Mutations in a minibinder against an aconitase subunit

The target is predicted aconitase subunit 2 from Desulfoluna, or possibly one domain of it.

Target sequence: MNIKGHTIKDGCVEGEALVLTMPFSFLGDFDLTTGRINDLHDQAGASISGKILVFPSGRGSTTGALIGFYACLFKTGPLGMIVREAEPVIAITAVMNNIPMMDRLDIDPLAVIRTGDWVRLDASNRVVAVEKKMALREAG

Starting binder sequence: SNLTPEQRRYNAQRAKNLGIYLRVLIRIAESRGESPSQLEALLARLEADDGESLQEIKDDTDVVTEDILRRYPPEVYNRFMN

The two are predicted to dock like this:
Amino acid sequence: MNIKGHTIKDGCVEGEALVLTMPFSFLGDFDLTTGRINDLHDQAGASISGKILVFPSGRGSTTGALIGFYACLFKTGPLGMIVREAEPVIAITAVMNNIPMMDRLDIDPLAVIRTGDWVRLDASNRVVAVEKKMALREAG
Amino acid sequence: SNLTPEQRRYNAQRAKNLGIYLRVLIRIAESRGESPSQLEALLARLEADDGESLQEIKDDTDVVTEDILRRYPPEVYNRFMN
Repeated sequence: MNIKGHTIKDGCVEGEALVLTMPFSFLGDFDLTTGRINDLHDQAGASISGKILVFPSGRGSTTGALIGFYACLFKTGPLGMIVREAEPVIAITAVMNNIPMMDRLDIDPLAVIRTGDWVRLDASNRVVAVEKKMALREAG
Repeated sequence: SNLTPEQRRYNAQRAKNLGIYLRVLIRIAESRGESPSQLEALLARLEADDGESLQEIKDDTDVVTEDILRRYPPEVYNRFMN
């Protein structure tokens, strides 16, 4: 399944999707040293490290704290990000940390991507390719 | 204190991440030959805080770092929103 969208930060990465249904804050919703989501968010205990992180939006209250995570995020941060619509702070975060990112996909990514799906995020060409995990089970 | 247990756990995570953030910013300031003194004062306040003043410390951190956000001019912002 190929879905078109808008580029926030160019790049092409692929990996396992981690889908969050709540707004996400790099300040309060994960542990910067382990990459694990805290117990007050959905997907608690899951690691964002190396994932294609899919979530509805950033949390506005974390605006100023995210900019300084550059040196730490490359160790525990996501491989790429897909959101419904980026607000300026999450977009700046992606740019500053060189995290490929897209928003405003033609199909709502939270409706069609499930945690565990393999995702190719080609932000340079404005395409998200999704391989459904259930298709592998059916083939077996 | 008026914080619920859930609010305390959320603030504990915020404090941990904010402390790492401030330490990174201090190292960046030192590497550029800039004074880290305002950032060091914020880190000292954070380390002495028992969880009651985190929002105030976070708000003061935002003020000290606000100019970083203003470094992204409209053409950079517009590129990411297209």

The structures and binding effects described here, however plausible, are computed rather than measured.

The first mutant, Val24→Thr, presumably binds on par with the starting design, which remains the reference. In the binder's first helix, valine only grazes target Cys72, whereas threonine rests against target Tyr70. The binder shifts, and its Tyr21 trades target Ala65 and Phe69 for Thr63 and Tyr70, apparently an even exchange.

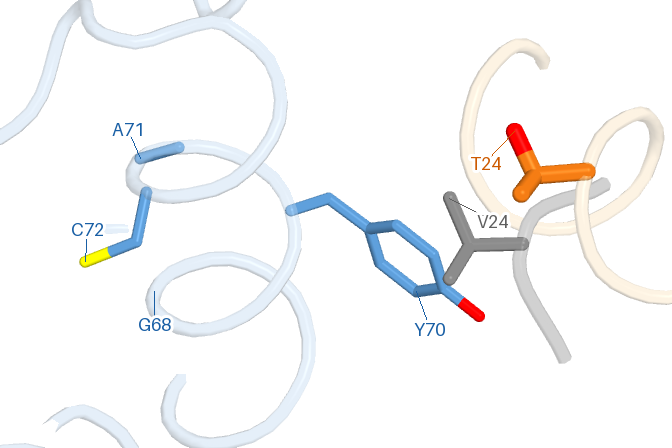
Val24→Thr, with the old side chain in gray, the new one in orange, and target residues including Tyr70 and Cys72 in blue. Throughout, dashed lines are the polar contacts of just the one model drawn; the description keeps to bonds found in a majority of the models.

The binder bearing Ile68→Val is predicted to hold the target about as well as the reference. Isoleucine, in the third helix, has no consistent partner, while valine meets target Leu66 as the binder repositions. Losses elsewhere, including the hydrogen bond from binder Lys16 to target Thr33, may offset this contact.

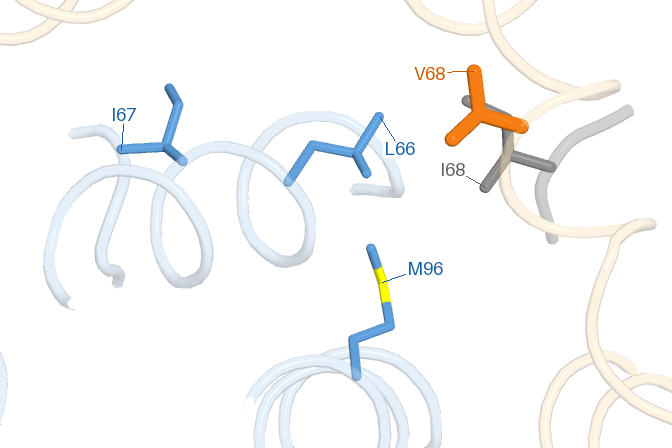
Ile68→Val with target Leu66, Ile67 and Met96.

With Asn17→Val, predicted binding worsens. From the first helix, the asparagine hydrogen-bonds to the target backbone at Phe26, Leu27, Phe30 and Leu32. An amide can both donate and accept hydrogen bonds, which suits an exposed loop, and a valine side chain can do neither. This is the likely cause, although the mutant cannot be placed reliably on the target.

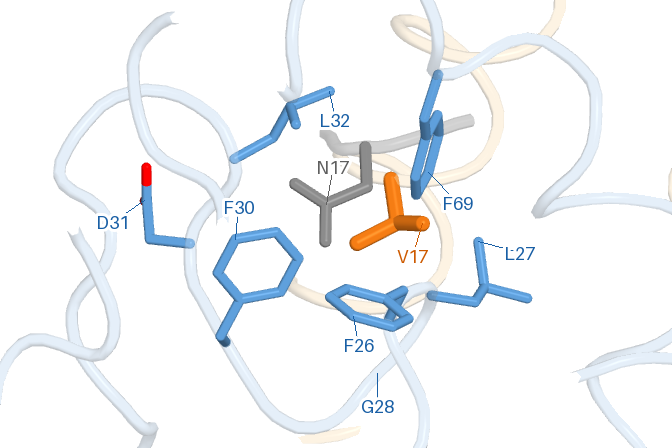
Asn17→Val overlaid on the reference pose, with target residues including Phe26, Leu27, Phe30 and Leu32.

The Val24→Met mutant is expected to perform better than the reference. Methionine replaces valine's glancing contact with target Cys72 by packing against Tyr70, and in the shifted complex binder Asp62 hydrogen-bonds to target Ser61. Threonine also reaches Tyr70 and moves binder Tyr21 similarly, without benefit, so the advantage may lie in how a longer, flexible, nonpolar side chain fits the ring. This mutant becomes the reference.

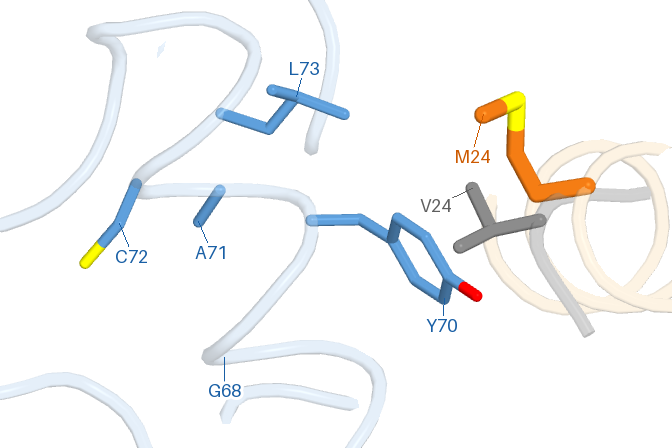
Val24→Met with target residues including Tyr70, Cys72 and Leu73.

The Pro73→Arg mutation increases the binder's predicted affinity. Proline, in the loop before the fourth helix, makes no lasting contact, but arginine lies against target Met96, probably using the hydrocarbon part of its side chain. Binder Val76 also reaches Met96 as binder Tyr72 leaves it, so removing the rigid proline may help this segment resettle. Arg73 is carried forward.

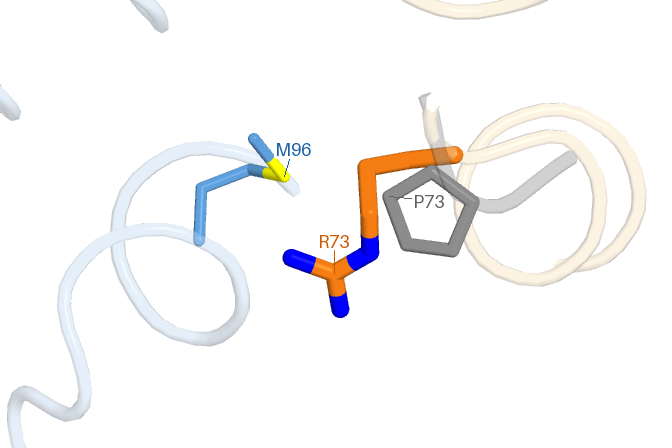
Pro73→Arg with target Met96.

Glu6→Gly gives essentially no change in computed affinity. Glutamate, early in the first helix, leans on target Leu40, which glycine hardly reaches. That contact seems to contribute little, and the reference keeps Glu6.

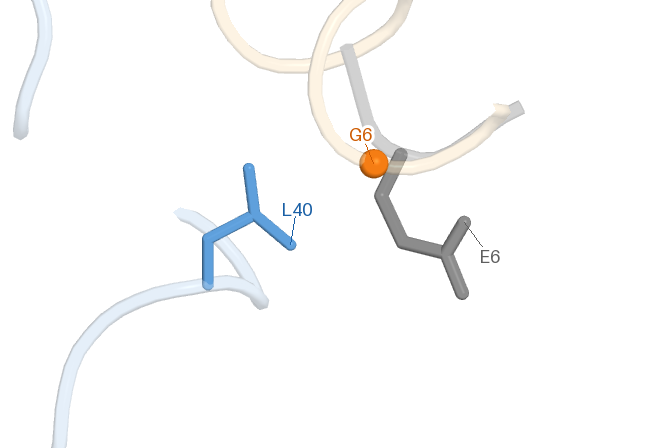
Glu6→Gly with target Leu40.

Lys16→Asn is predicted to make the binder inferior to the reference. This first-helix lysine forms a salt bridge with target Asp31 and a hydrogen bond with Thr33. The shorter, neutral asparagine makes neither and only brushes Asp31, which plausibly accounts for the decline. Lys16 stays.

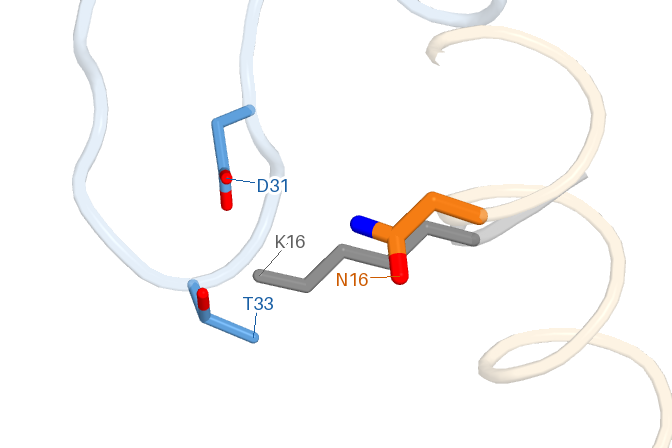
Lys16→Asn with target Asp31 and Thr33.

The binder carrying Arg9→Phe is modelled as binding less well than the reference. Arginine, in the first helix, forms a salt bridge with target Asp39, while phenylalanine spreads across Asn38, Asp39 and Leu40. Broader packing on this largely polar stretch of loop appears to be a poor substitute for the charge pair, and Arg9 is retained.

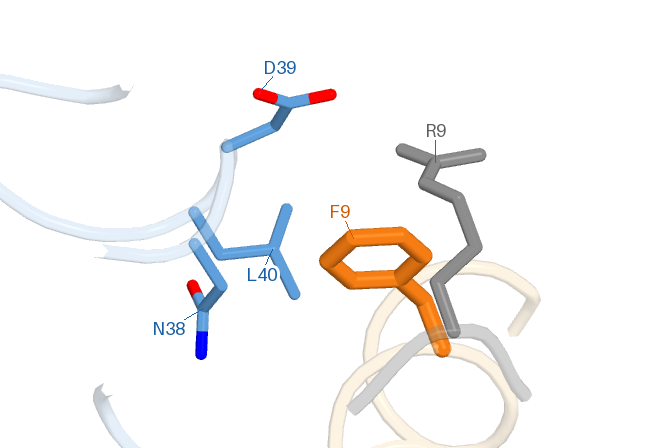
Arg9→Phe with target Asn38, Asp39 and Leu40.

With Ile28→Leu, predicted binding holds steady. Both residues merely skim target Tyr70 from the far end of the first helix, so exchanging one nonpolar isomer for the other alters little at the interface. The reference is unchanged.

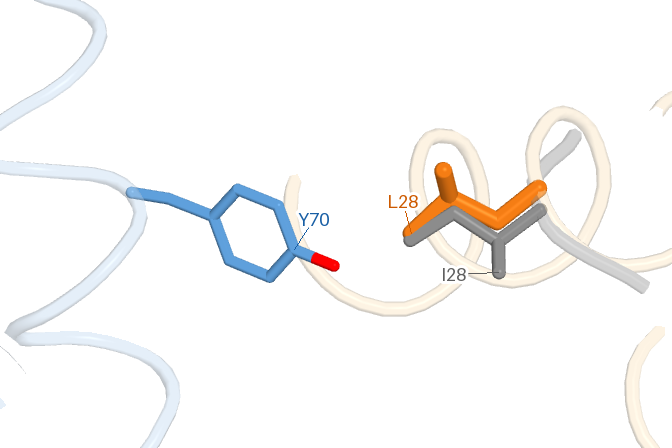
Ile28→Leu with target Tyr70.

The Leu25→Glu mutant outperforms the reference in the predictions. Leucine, also in the first helix, scarcely meets target Tyr70, whereas glutamate hydrogen-bonds to it. A carboxylate is a good acceptor for a tyrosine hydroxyl and probably complements the packing of binder Met24 on the same residue. Other contacts change too: binder Leu18 gains target Leu27, and binder Asp62 loses its hydrogen bond to target Ser61. Glu25 joins the reference.

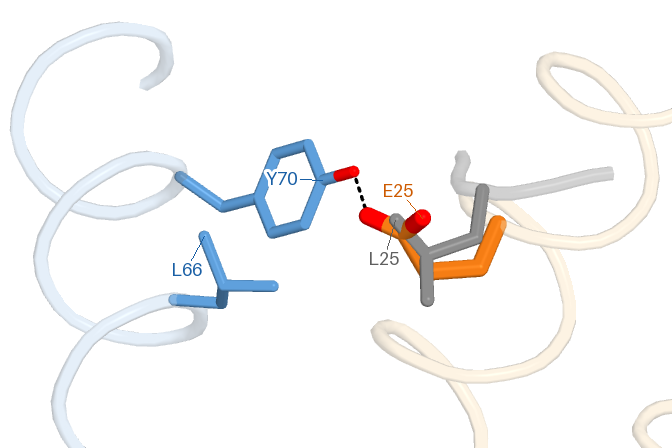
Leu25→Glu with target Leu66 and Tyr70.

The Arg14→Thr mutation does not appreciably alter predicted affinity. This first-helix arginine lies against target Leu27 and Gly28 without forming a salt bridge, and threonine preserves the Leu27 contact. Nearby, binder Gln13 swaps a hydrogen bond to the target's Phe30 backbone for one to Asp31. The charge seems dispensable here, but the mutation is not adopted.

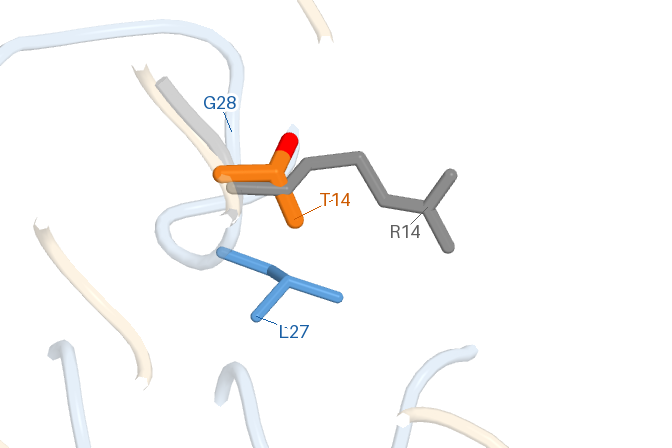
Arg14→Thr with target Leu27 and Gly28.

Tyr10→Asn brings a loss in computed affinity. The tyrosine extends from the first helix across target Gly28, Asp29 and Leu40. Asparagine keeps Leu40 and adds a hydrogen bond to target Asn38, but gives up Gly28 and Asp29, while binder Arg14 comes away from target Leu27. The new bond apparently cannot replace the coverage of a broad ring, and Tyr10 remains.

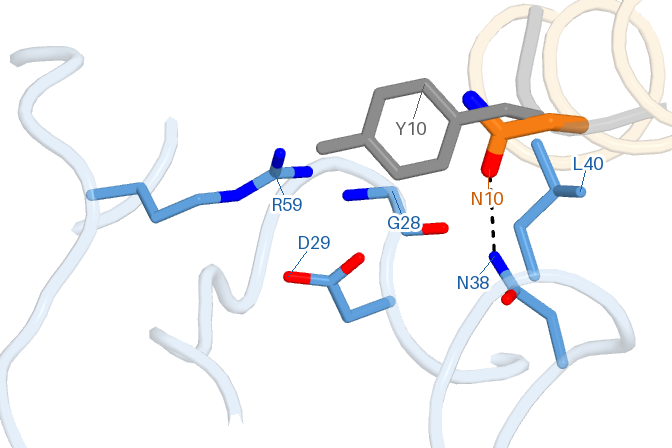
Tyr10→Asn with target residues including Gly28, Asp29, Asn38 and Leu40.

Ile20→Lys is expected to leave the binder far inferior to the reference. Isoleucine, in the first helix, sits against the nonpolar target residues Leu32 and Phe74. Lysine abandons them for a salt bridge with Asp31 and a hydrogen bond with Thr33, and binder Gln13 loses its packing along that target loop. The lost hydrophobic contact probably outweighs these polar gains, especially as binder Lys16 already pairs with Asp31 in the reference. Ile20 is kept.

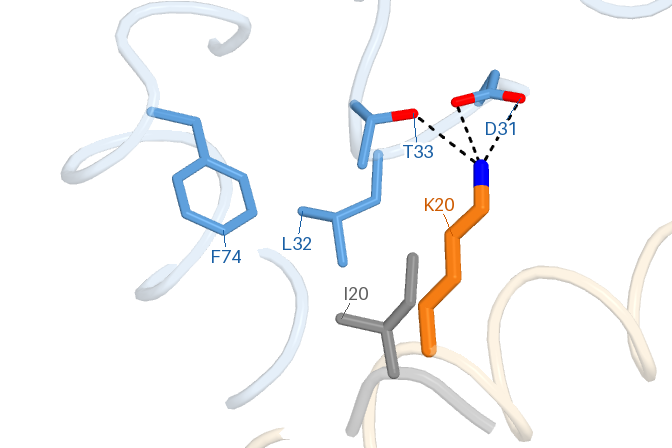
Ile20→Lys with target Asp31, Leu32, Thr33 and Phe74.

The binder with Lys16→His is predicted to bind about as well as the reference, which stays as it is. Histidine loses the salt bridge to target Asp31 and only lightly touches Asp31 and Thr33. Since asparagine also loses that bridge and fares worse, the bridge alone cannot explain both results. The present reference lacks the Lys16 hydrogen bond to Thr33 and so may have less to lose, or new contacts, from binder Tyr10 to target Arg59 and binder Asp62 to target Ser61, may compensate.

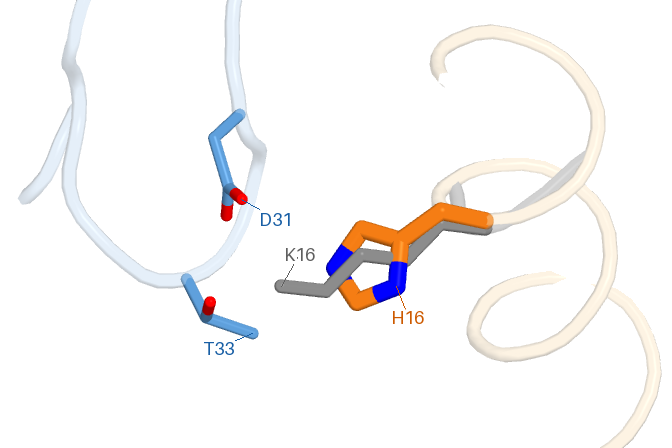
Lys16→His with target Asp31 and Thr33.

With Lys58→Val, predicted binding improves. Both side chains reach target Leu27 from the third helix, but valine offers a compact nonpolar surface without bringing a charge near the leucine. Binder Thr61 now meets target Thr63, and binder Asp62 regains its hydrogen bond to target Ser61, suggesting that the helix seats more closely. The reference takes on Val58.

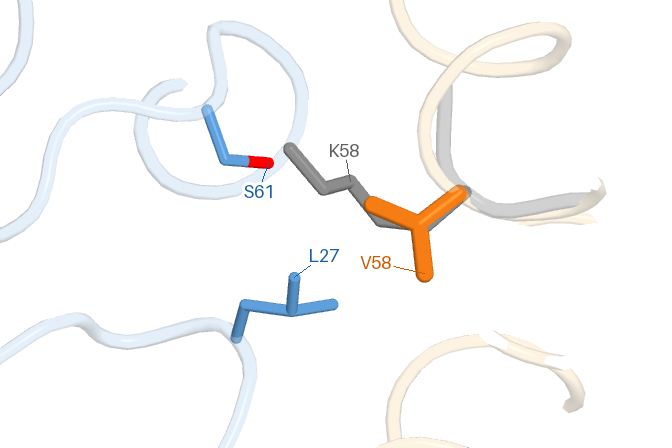
Lys58→Val with target Leu27 and Ser61.

Thr61→Val yields no real change in modelled affinity. These similarly shaped residues both rest on target Thr63 from the third helix, so the hydroxyl at binder position 61 appears unimportant. The mutation is not carried forward.

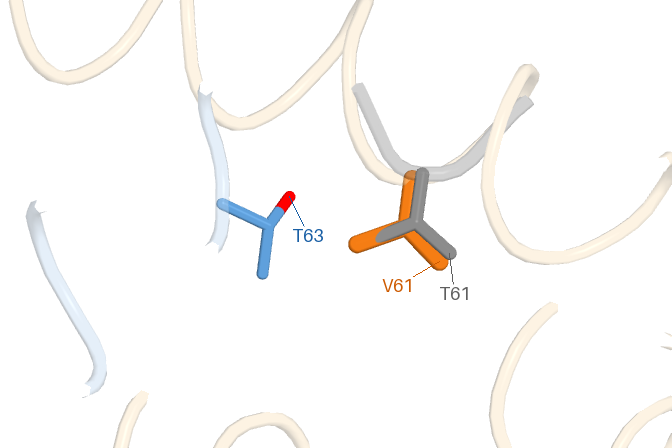
Thr61→Val with target Thr63.

The best design overall carries Val24→Met + Leu25→Glu + Lys58→Val + Pro73→Arg and is predicted to bind far better than the starting design.

Final binder sequence: SNLTPEQRRYNAQRAKNLGIYLRMEIRIAESRGESPSQLEALLARLEADDGESLQEIVDDTDVVTEDILRRYRPEVYNRFMN

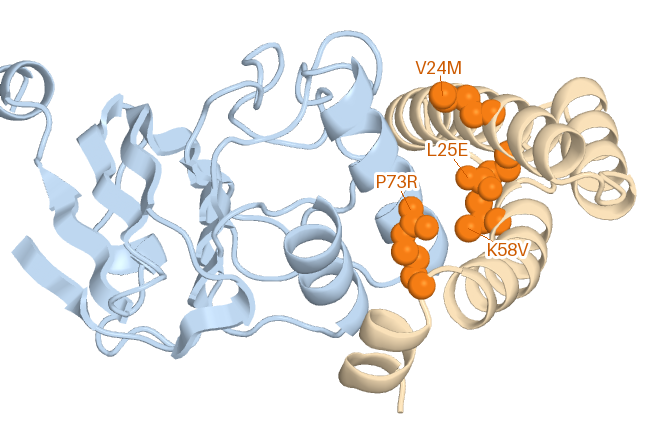
The final complex, with the target in pale blue, the binder in pale orange and the side chains that differ from the start as orange spheres.

The predictions favor a binder whose first helix matches the target's loops in both shape and polarity. That means an amide at binder position 17 for the exposed backbone, a positive charge at 9 for target Asp39, a broad ring at 10 across target Gly28, Asp29 and Leu40, and a hydrophobic side chain at 20 for target Leu32 and Phe74. Lysine or histidine serves at 16. Target Tyr70 is best met by a long nonpolar residue at binder position 24 and a hydrogen-bond acceptor at 25. Beyond this helix, the favored choices are a compact nonpolar residue at 58 against target Leu27 and arginine at 73 against target Met96.

Binder positions 6, 14, 28, 61 and 68 tolerate the substitutions tried, with no predicted benefit. The predictions argue against valine at 17, phenylalanine at 9 and asparagine at 10 or 16, and most strongly against replacing the hydrophobic residue at 20 with lysine, even though it forms a salt bridge.